The target is a bifunctional 4-hydroxy-2-oxoglutarate aldolase/2-dehydro-3-deoxy-phosphogluconate aldolase from Actinomycetota.

Target sequence: MIDLRTIAILRDFGPERSRTYAERCWAAGMDLVEVPVQGEAGWSSLEAVADAAAGRAFGAGTVLSTDDAKHAIDLGASVLISPGTDPIILELAASRGVVALPGVMTPSDVSVAVQHGVGAVKLFPASVVGPAWISALSGPFPGVGVVAVGGIGIGNAADYLRAGAVGVGFGGSVVELLETEDPADVVAGLHGLIRPPR

Starting nanobody, numbered sequentially along the chain: EVQLVESGGGLVQAGGSLRLSCAASGSVSNVLAVGWYRQAPGKQRVVVASIFIGGILYYSNSVKGRFTISRDNAKNTVYLQMNSLKPEDTAVYYCWLRKNYFSPYWGQGTQVTVSS

Modelled complex:
Amino acid sequence: MIDLRTIAILRDFGPERSRTYAERCWAAGMDLVEVPVQGEAGWSSLEAVADAAAGRAFGAGTVLSTDDAKHAIDLGASVLISPGTDPIILELAASRGVVALPGVMTPSDVSVAVQHGVGAVKLFPASVVGPAWISALSGPFPGVGVVAVGGIGIGNAADYLRAGAVGVGFGGSVVELLETEDPADVVAGLHGLIRPPR
Amino acid sequence: EVQLVESGGGLVQAGGSLRLSCAASGSVSNVLAVGWYRQAPGKQRVVVASIFIGGILYYSNSVKGRFTISRDNAKNTVYLQMNSLKPEDTAVYYCWLRKNYFSPYWGQGTQVTVSS
Repeated sequence: MIDLRTIAILRDFGPERSRTYAERCWAAGMDLVEVPVQGEAGWSSLEAVADAAAGRAFGAGTVLSTDDAKHAIDLGASVLISPGTDPIILELAASRGVVALPGVMTPSDVSVAVQHGVGAVKLFPASVVGPAWISALSGPFPGVGVVAVGGIGIGNAADYLRAGAVGVGFGGSVVELLETEDPADVVAGLHGLIRPPR
Repeated sequence: EVQLVESGGGLVQAGGSLRLSCAASGSVSNVLAVGWYRQAPGKQRVVVASIFIGGILYYSNSVKGRFTISRDNAKNTVYLQMNSLKPEDTAVYYCWLRKNYFSPYWGQGTQVTVSS
């Protein structure tokens, strides 16, 4: 069973740093390590995280084609994350029994995602639209979870969770989270703000 | 901790009807969505019909007017009534159920074969 309350997005770290940071993110109790698959460096980084996972959850980010999706699944990714909503990728994920987290910015994007059976969407970039978007979505889409990604850090993650987000994703700001006195306490605190499904 | 068991598949002539059942057992409270997917040979698994929280229904365009999804909460069972079946409806039909936002439960699938 996959949960995505906290996602660490390790963009452009390279394979050695991705492995090291993935271990620290899992040790802090983050639910998922995501590696964007852009170029040879991105794929090498995903491979390094996959090698280190030992049953811990990881996903591929910036999945823009079915070839990328298949490659990531073959490496053991349990989550496919994309910046937009592509029904072909959602259908492939369903066929392969993996979780898809499509990016949205509009109710139309959400409607397409829901019609293809997803239970949650990625609001991206979250800081551009603000946490009020999440509160507003719950009216027409009460059963859809929102994971806020883009411009999220320690200073604002709680705002999105209090607005009803079911998860948050940290990009480069994950480094700041890991440099706090007690990263595990920070992660546990964020998890405690998430309301259960109704 | 949820198990889904489909039944009701089989061989039917074009124009005929079948009713699929999906019995859910285990921790079946707080369901966010239930429904049916199908996978034709060599194709991806695609949504057929769904019931979302609040009773909101979805049907794919290829089955609208021919298929009806329903549920019996007392029996924890989801049904798919399939009328006016066509050879292109031939597929493995999978029940699915969502209790959390991220990971659905899947049934094993039941074969539906529509002969011309």

All structures and outcomes here are model predictions, and none is an experimental measurement.

## Mutant 1

Q: How does N100S/F102V/Y105E, in CDR3, compare with the starting nanobody, our first reference?

A: It ranks far lower and has no reliable pose. In the reference, the binder's Phe102 lies against the target's Asp3, Leu4, Ala120 and Val147, Tyr105 rests on target Met1, and Asn100 grazes target Met1 and Ile2. Trading two aromatic rings for a small valine and a charged glutamate plausibly removes nonpolar contact, though no single swap can be blamed. The reference stands.

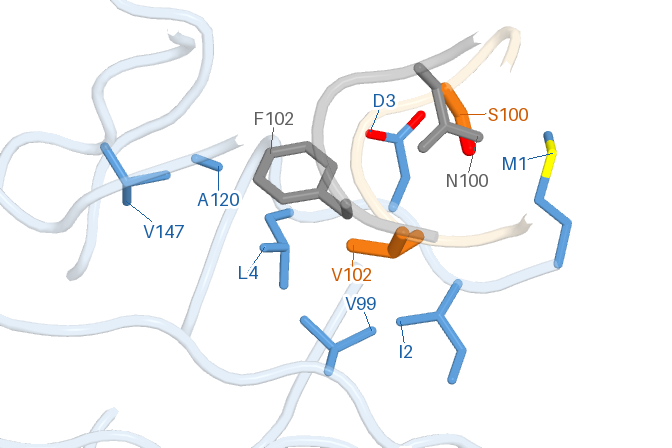
F102V and N100S near target Met1 to Leu4, Ala120 and Val147, with old side chains in gray, new ones in orange and target residues in blue. Each close-up shows one of several predicted models, with close polar atoms joined by dashes; the discussion ignores those that don't recur across predictions.

## Mutant 2

Q: What happens with K99P/S103M/Y105T, also in CDR3?

A: This mutant is predicted to bind much worse, and its placement is uncertain. The binder's Ser103 had hydrogen-bonded to the backbone of target Ile2, and methionine has no hydroxyl for that job. Threonine offers target Met1 less surface than Tyr105 did, while proline may distort the loop where Lys99 brushed target Pro197. Any of these could matter, and none is kept.

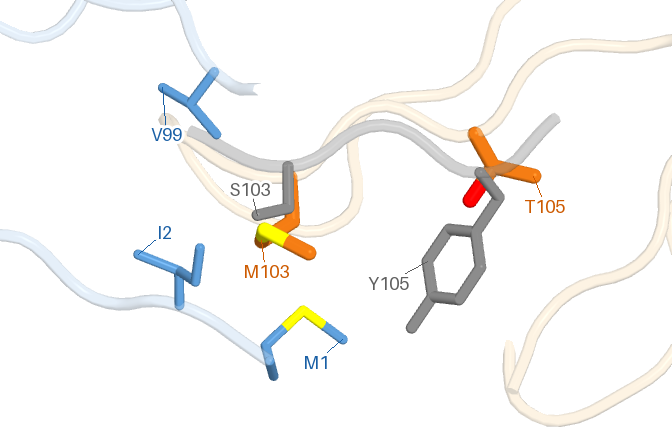
S103M and Y105T beside target Met1, Ile2 and Val99.

## Mutant 3

Q: What does K99V do by itself?

A: It ranks higher and becomes the reference. Both lysine and valine at this CDR3 position make only glancing contact with target Pro197, so the contacts do not explain the gain. A compact, beta-branched side chain may help the loop hold its shape.

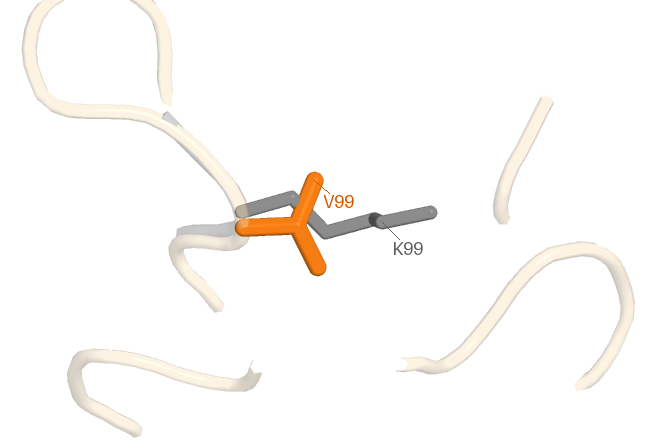
K99V, with no target residue near enough to be drawn.

## Mutant 4

Q: How does the CDR2 swap I53L fare?

A: The ranking is essentially unchanged. The binder's Ile53 sits against Pro142 in a target loop, and leucine reaches Gly143 as well. The two isomers seem to serve this surface equally, so the reference keeps isoleucine.

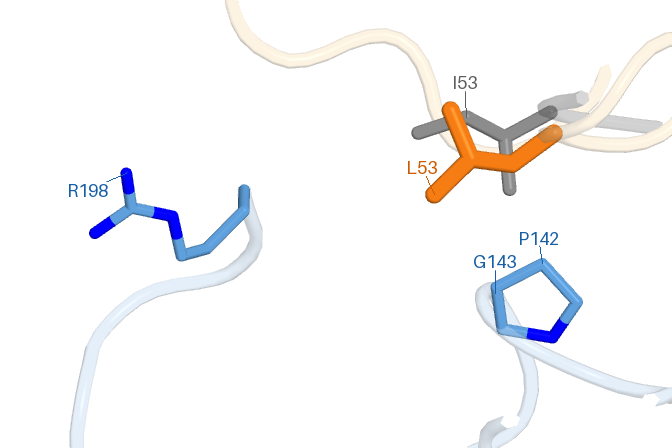
I53L next to target Pro142, Gly143 and Arg198.

## Mutant 5

Q: What comes of combining a CDR2 swap with two in CDR3, as I53F/R98G/V99F?

A: Predicted binding is far worse, with no dependable pose. The binder's Arg98 had hydrogen-bonded to the backbone of target Gly117 and lain along Val118 and Gly119, which glycine has no side chain to do. Bulky rings also replace Ile53, by target Pro142, and the binder's Val99, near target Pro197. The effects cannot be separated, and all three swaps are dropped.

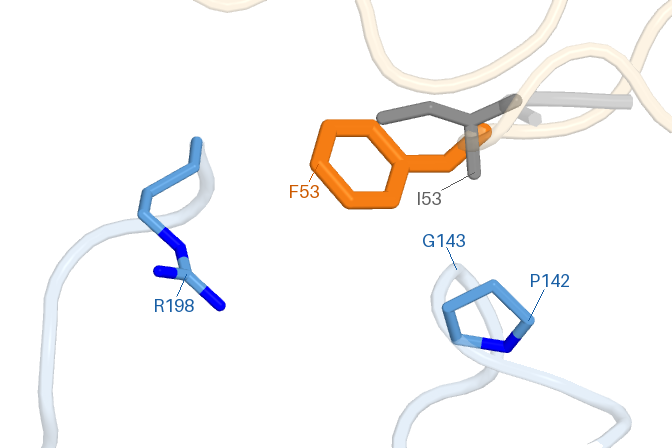
I53F near target Pro142, Gly143 and Arg198.

## Mutant 6

Q: What is the effect of R98Q alone in CDR3?

A: The mutant ranks lower and is set aside. Glutamine loses arginine's hydrogen bond to target Gly117 and its packing on Val118, and only skims Gly119. It can donate hydrogen bonds but is probably too short here.

The framework contacts shift too. The binder's Tyr37 moves its hydrogen bond from the backbone of target His116 to that of Val114, while settling against His116 and Gly117. The binder's Gln44 lets go of target Leu92 and its hydrogen bond to Ser95.

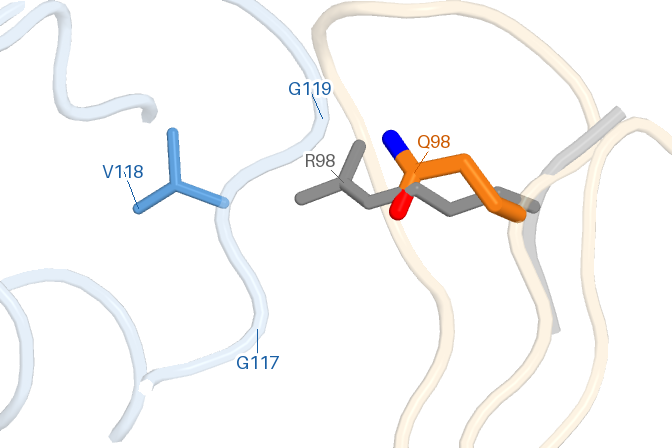
R98Q alongside target Gly117, Val118 and Gly119.

## Mutant 7

Q: Where does N30G/F52W/I53L, spanning CDR1 and CDR2, place?

A: It is predicted to bind better, and all three swaps enter the reference. The binder's Trp52 keeps phenylalanine's contact with target Val114 and extends over Gly117 and Gly119, where the lack of side chains leaves room for a broad ring. Leu53 adds target Gly143 to Pro142, and Gly30 comes just within reach of target Pro197 and Arg198, whereas Asn30 had no steady partner.

In exchange, the binder's Arg98, Tyr101 and Trp106 lose contact with target Val118, Gly119 and Ala94, respectively. Since I53L was neutral alone, Trp52 is a plausible source of the gain, but Gly30 may share in it.

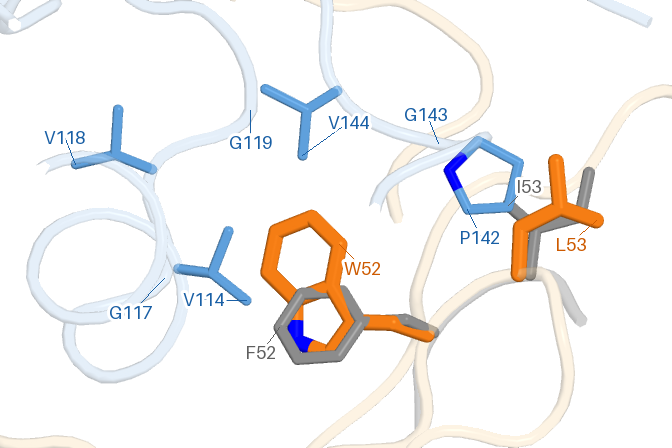
F52W and I53L with target Val114, Gly117 to Gly119 and Pro142 to Val144.

## Mutant 8

Q: What does adding a methyl group in CDR3, through S103T, do?

A: It ranks higher, so Thr103 is carried forward. The contacts do not show why. The binder's Ser103 rested on target Met1 and hydrogen-bonded to the Ile2 backbone, whereas threonine here only brushes target Met1, Ile2 and Val99. It retains a hydroxyl, and its branching may steady the loop.

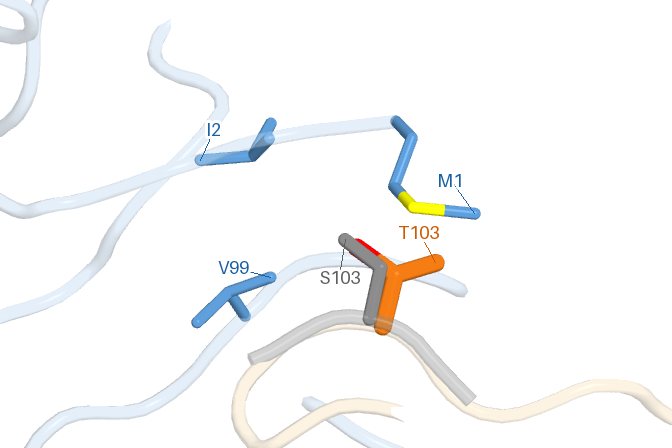
S103T near target Met1, Ile2 and Val99.

## Mutant 9

Q: How does Y58A/V99I/N100S, across CDR2 and CDR3, compare?

A: It ranks about level with the reference, which stays. The binder's Ala58 still meets target Gln115, and Ile99 and Ser100 remain at the fringes of target Pro197 and Met1, like the residues they replace. New contacts from binder Leu32 to target Gly143, Trp52 to Val118 and Ile56 to Phe141 bring no net benefit.

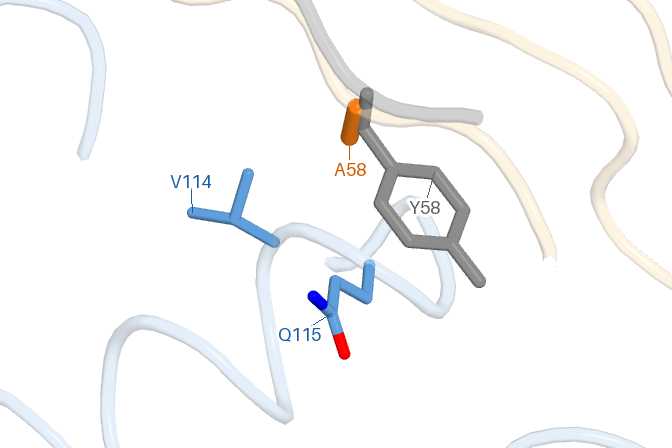
Y58A beside target Val114 and Gln115.

## Mutant 10

Q: And Y58A on its own?

A: Predicted binding hardly changes, and the swap is not adopted. Alanine touches Gln115 on a target helix as tyrosine did, and the binder's Trp52 and Ile56 again pick up target Val118 and Phe141. The ring at 58 appears dispensable, perhaps because its neighbors make up for it.

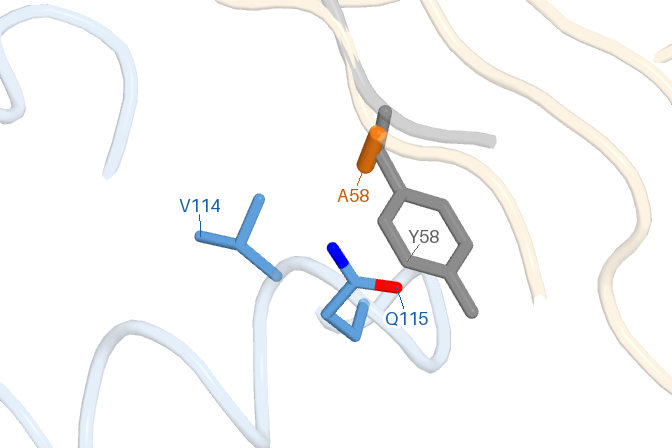
The single swap Y58A with target Val114 and Gln115.

## Mutant 11

Q: What about V99I alone?

A: The two designs rank much the same, so valine stays. Binder position 99 remains at the very edge of target Pro197. Both side chains are beta-branched and nonpolar, which fits the idea that this position mainly shapes CDR3.

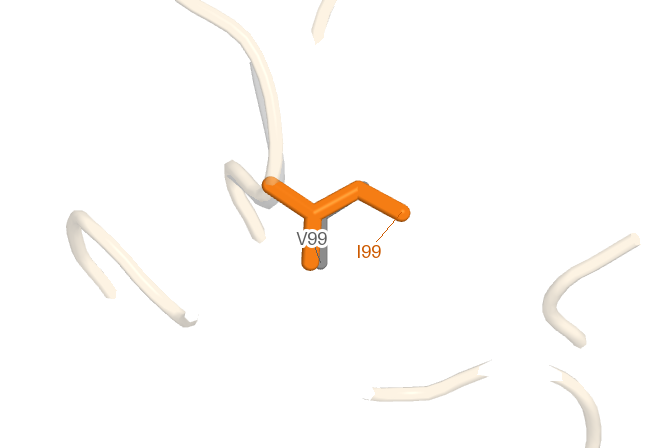
V99I, with no target residue close enough to appear.

## Mutant 12

Q: What follows from enlarging a CDR3 ring with F102W?

A: The ranking holds about steady. Tryptophan keeps phenylalanine's contacts with target Asp3, Leu4, Ala120, Val147 and Val166, adds Ile2, and hydrogen-bonds to Asp3. The binder's Tyr101 also regains target Gly119. This largely nonpolar site accepts the bigger ring, but extra contacts need not improve a design, and Phe102 remains.

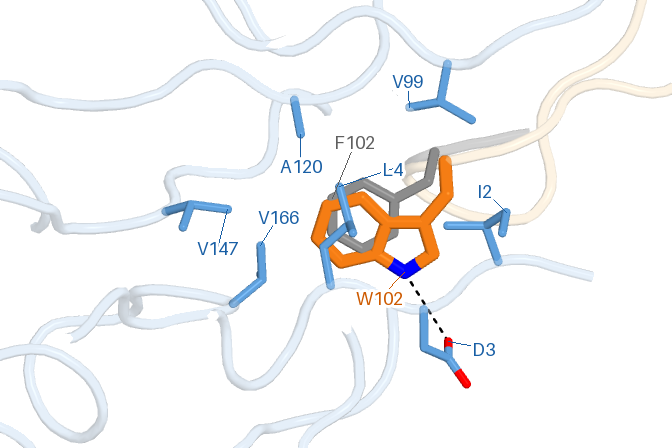
F102W among target Ile2, Asp3, Leu4, Val99, Ala120, Val147 and Val166.

## Mutant 13

Q: How does the nanobody respond to R98L?

A: It is predicted to bind far worse, and no trustworthy pose emerges. Leucine's side chain cannot replace the hydrogen bond from the binder's Arg98 to the target's Gly117 backbone, and it is shorter than the chain that lay on Gly119. Together with R98Q, this suggests that both reach and hydrogen-bond donation matter. Arginine is retained.

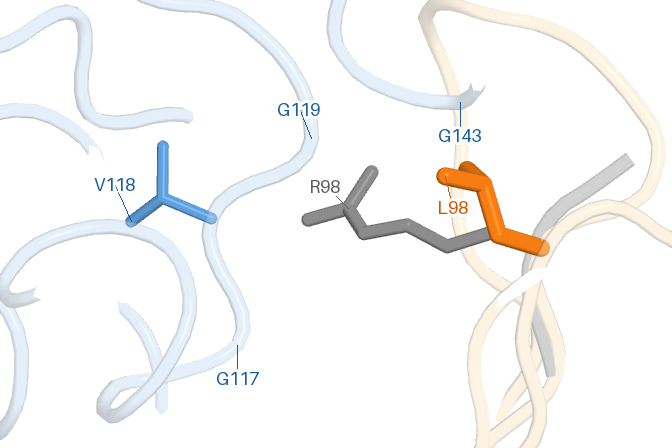
R98L overlaid on the reference's pose, near target Gly117 to Gly119 and Gly143.

## Mutant 14

Q: What happens when CDR3 takes W96Q/Y101L/F102K/T103M?

A: It ranks much lower, cannot be placed with confidence, and is discarded. The binder loses the ring of Trp96 from target Gly117, and that of Tyr101 from target Gly143 to Gly145, Val166 and Pro197. Tyr101 also paired its backbone with target Ala120. Lysine puts a charge into Phe102's mostly nonpolar site, and methionine removes Thr103's hydroxyl near target Ile2. Lost aromatic packing is a likely cause, though individual shares are unknown.

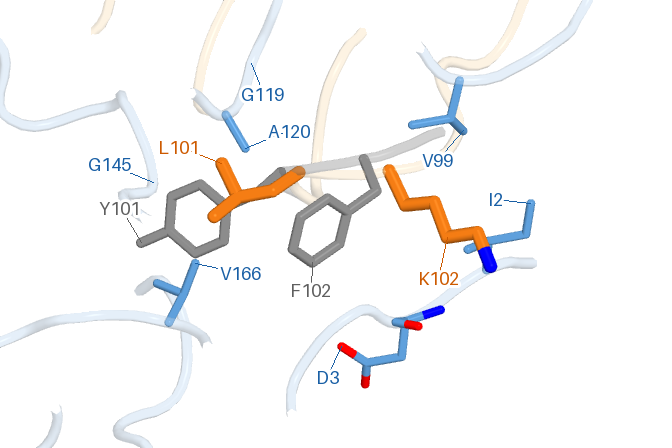
Y101L and F102K superimposed on the reference's pose, with target Ile2, Asp3, Val99, Gly119, Ala120, Gly145 and Val166.

## Mutant 15

Q: How does L53R/Y58F/R98N/F102Y, in CDR2 and CDR3, perform?

A: Predicted binding is worse, so the reference is unchanged. The binder's Arg53 keeps target Pro142 and Gly143 and adds packing and a hydrogen bond to the backbone at Arg198. Phe58 meets target Val114 as well as Gln115, and binder Gln44 and Tyr101 gain contacts too.

However, Asn98 loses the bond to target Gly117 and only grazes Gly119, while the more polar Tyr102 trades target Val147 and Val166 for Val99. The single swaps at 98 make R98N the leading suspect, without proving it.

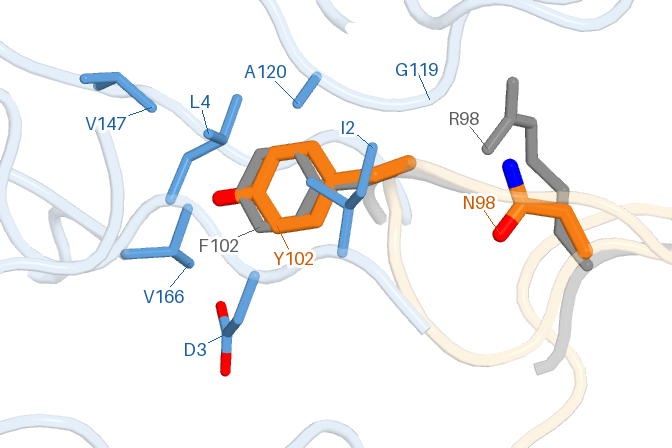
F102Y and R98N near target Ile2 to Leu4, Gly119, Ala120, Val147 and Val166.

## Mutant 16

Q: What results from V34M/L53K/Y58A/V99I, which involves all three CDRs?

A: This mutant ranks higher and becomes the reference with all four swaps. The binder's Lys53 lies on target Pro142 and Gly143 as leucine did, presumably using the nonpolar stretch of its side chain. Ala58 keeps target Gln115, Ile99 stays marginal to target Pro197, and neither residue at CDR1 position 34 has a steady target contact.

Elsewhere, binder Tyr37 gains packing on target Ala94 and His116, Ile56 reaches target Phe141, and Gln44 loses its hydrogen bond to target Ser95. Y58A and V99I were each neutral, which points to V34M, L53K or the combination, but the contacts cannot decide.

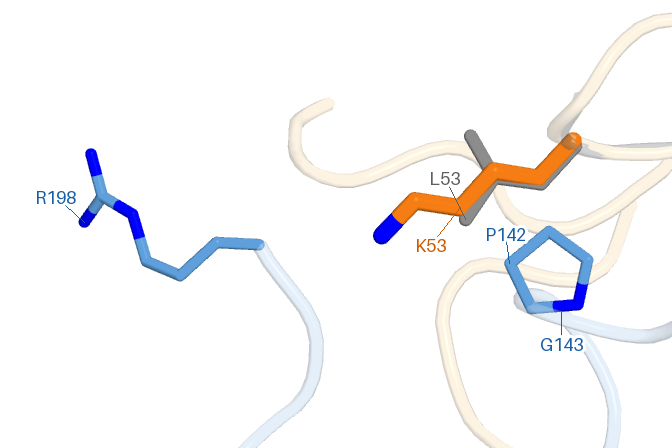
L53K beside target Pro142, Gly143 and Arg198.

## Mutant 17

Q: Where does L32E/Y101T/Y105W, in CDR1 and CDR3, land?

A: It ranks far lower, without a credible pose, and is not kept. Glutamate brings a charge to where the binder's Leu32 met target Gly143 and Pro197. Threonine is probably too small to cover target Val144, Gly145, Val166 and Pro197 as Tyr101 did, and tryptophan adds bulk where Tyr105 rested on target Met1. The loss cannot be assigned to one swap.

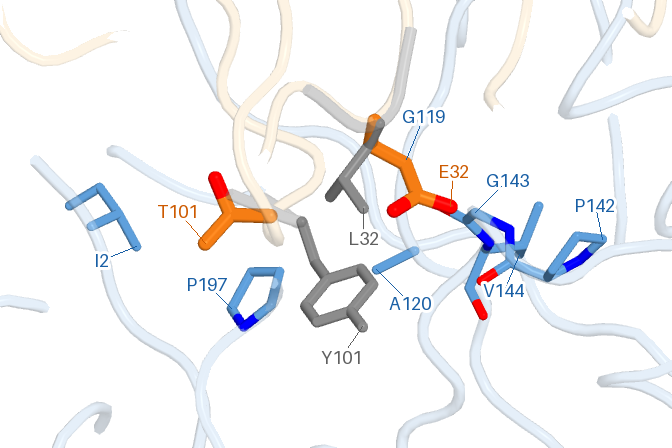
Y101T and L32E laid onto the reference's pose, with target Ile2, Gly119, Ala120, Pro142 to Val144 and Pro197.

## What the target wants

The best design overall is mutant 16, which carries N30G/V34M/F52W/I53K/Y58A/K99I/S103T relative to the start. It ranks far higher than the starting nanobody and has a confidently modelled interface.

Final sequence: EVQLVESGGGLVQAGGSLRLSCAASGSVSGVLAMGWYRQAPGKQRVVVASIWKGGILAYSNSVKGRFTISRDNAKNTVYLQMNSLKPEDTAVYYCWLRINYFTPYWGQGTQVTVSS

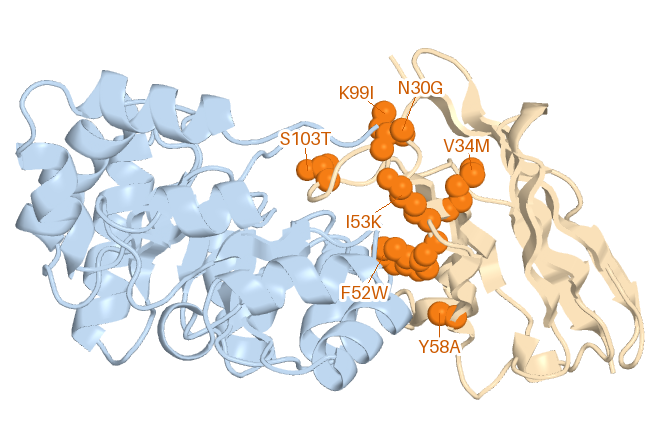
The whole final complex, with the target in pale blue, the binder in pale orange and side chains that differ from the start as orange spheres.

The predictions favor a binder centered on CDR3. The clearest preference is for arginine at 98, a long donor that reaches the backbone of target Gly117. Tyr101 pairs its backbone with the target strand at Ala120 and covers Val144, Gly145, Val166 and Pro197. Position 102 suits phenylalanine or tryptophan against target Leu4, Ala120, Val147 and Val166. Threonine is preferred to serine at 103, and in the final model it hydrogen-bonds to the backbone of target Ile2. Valine or isoleucine suits position 99, despite scant contact.

Around this core, the favored design lays Trp52 and Trp96 over the target's glycine-rich loop, Leu32 on target Pro197 and Tyr105 on target Met1. Framework residues Tyr37, Arg45, Val46, Val47 and Trp106, none of them varied, meet the target's helices at Glu91, Ala94, Ser95 and His116. Position 53 accommodates isoleucine, leucine or lysine, and 58 needs no more than alanine.

Above all, the predictions argue against shorter or nonpolar replacements for Arg98. They also discourage stripping the CDR3 rings or putting charges at binder positions 32 and 102, although that evidence comes only from combined swaps.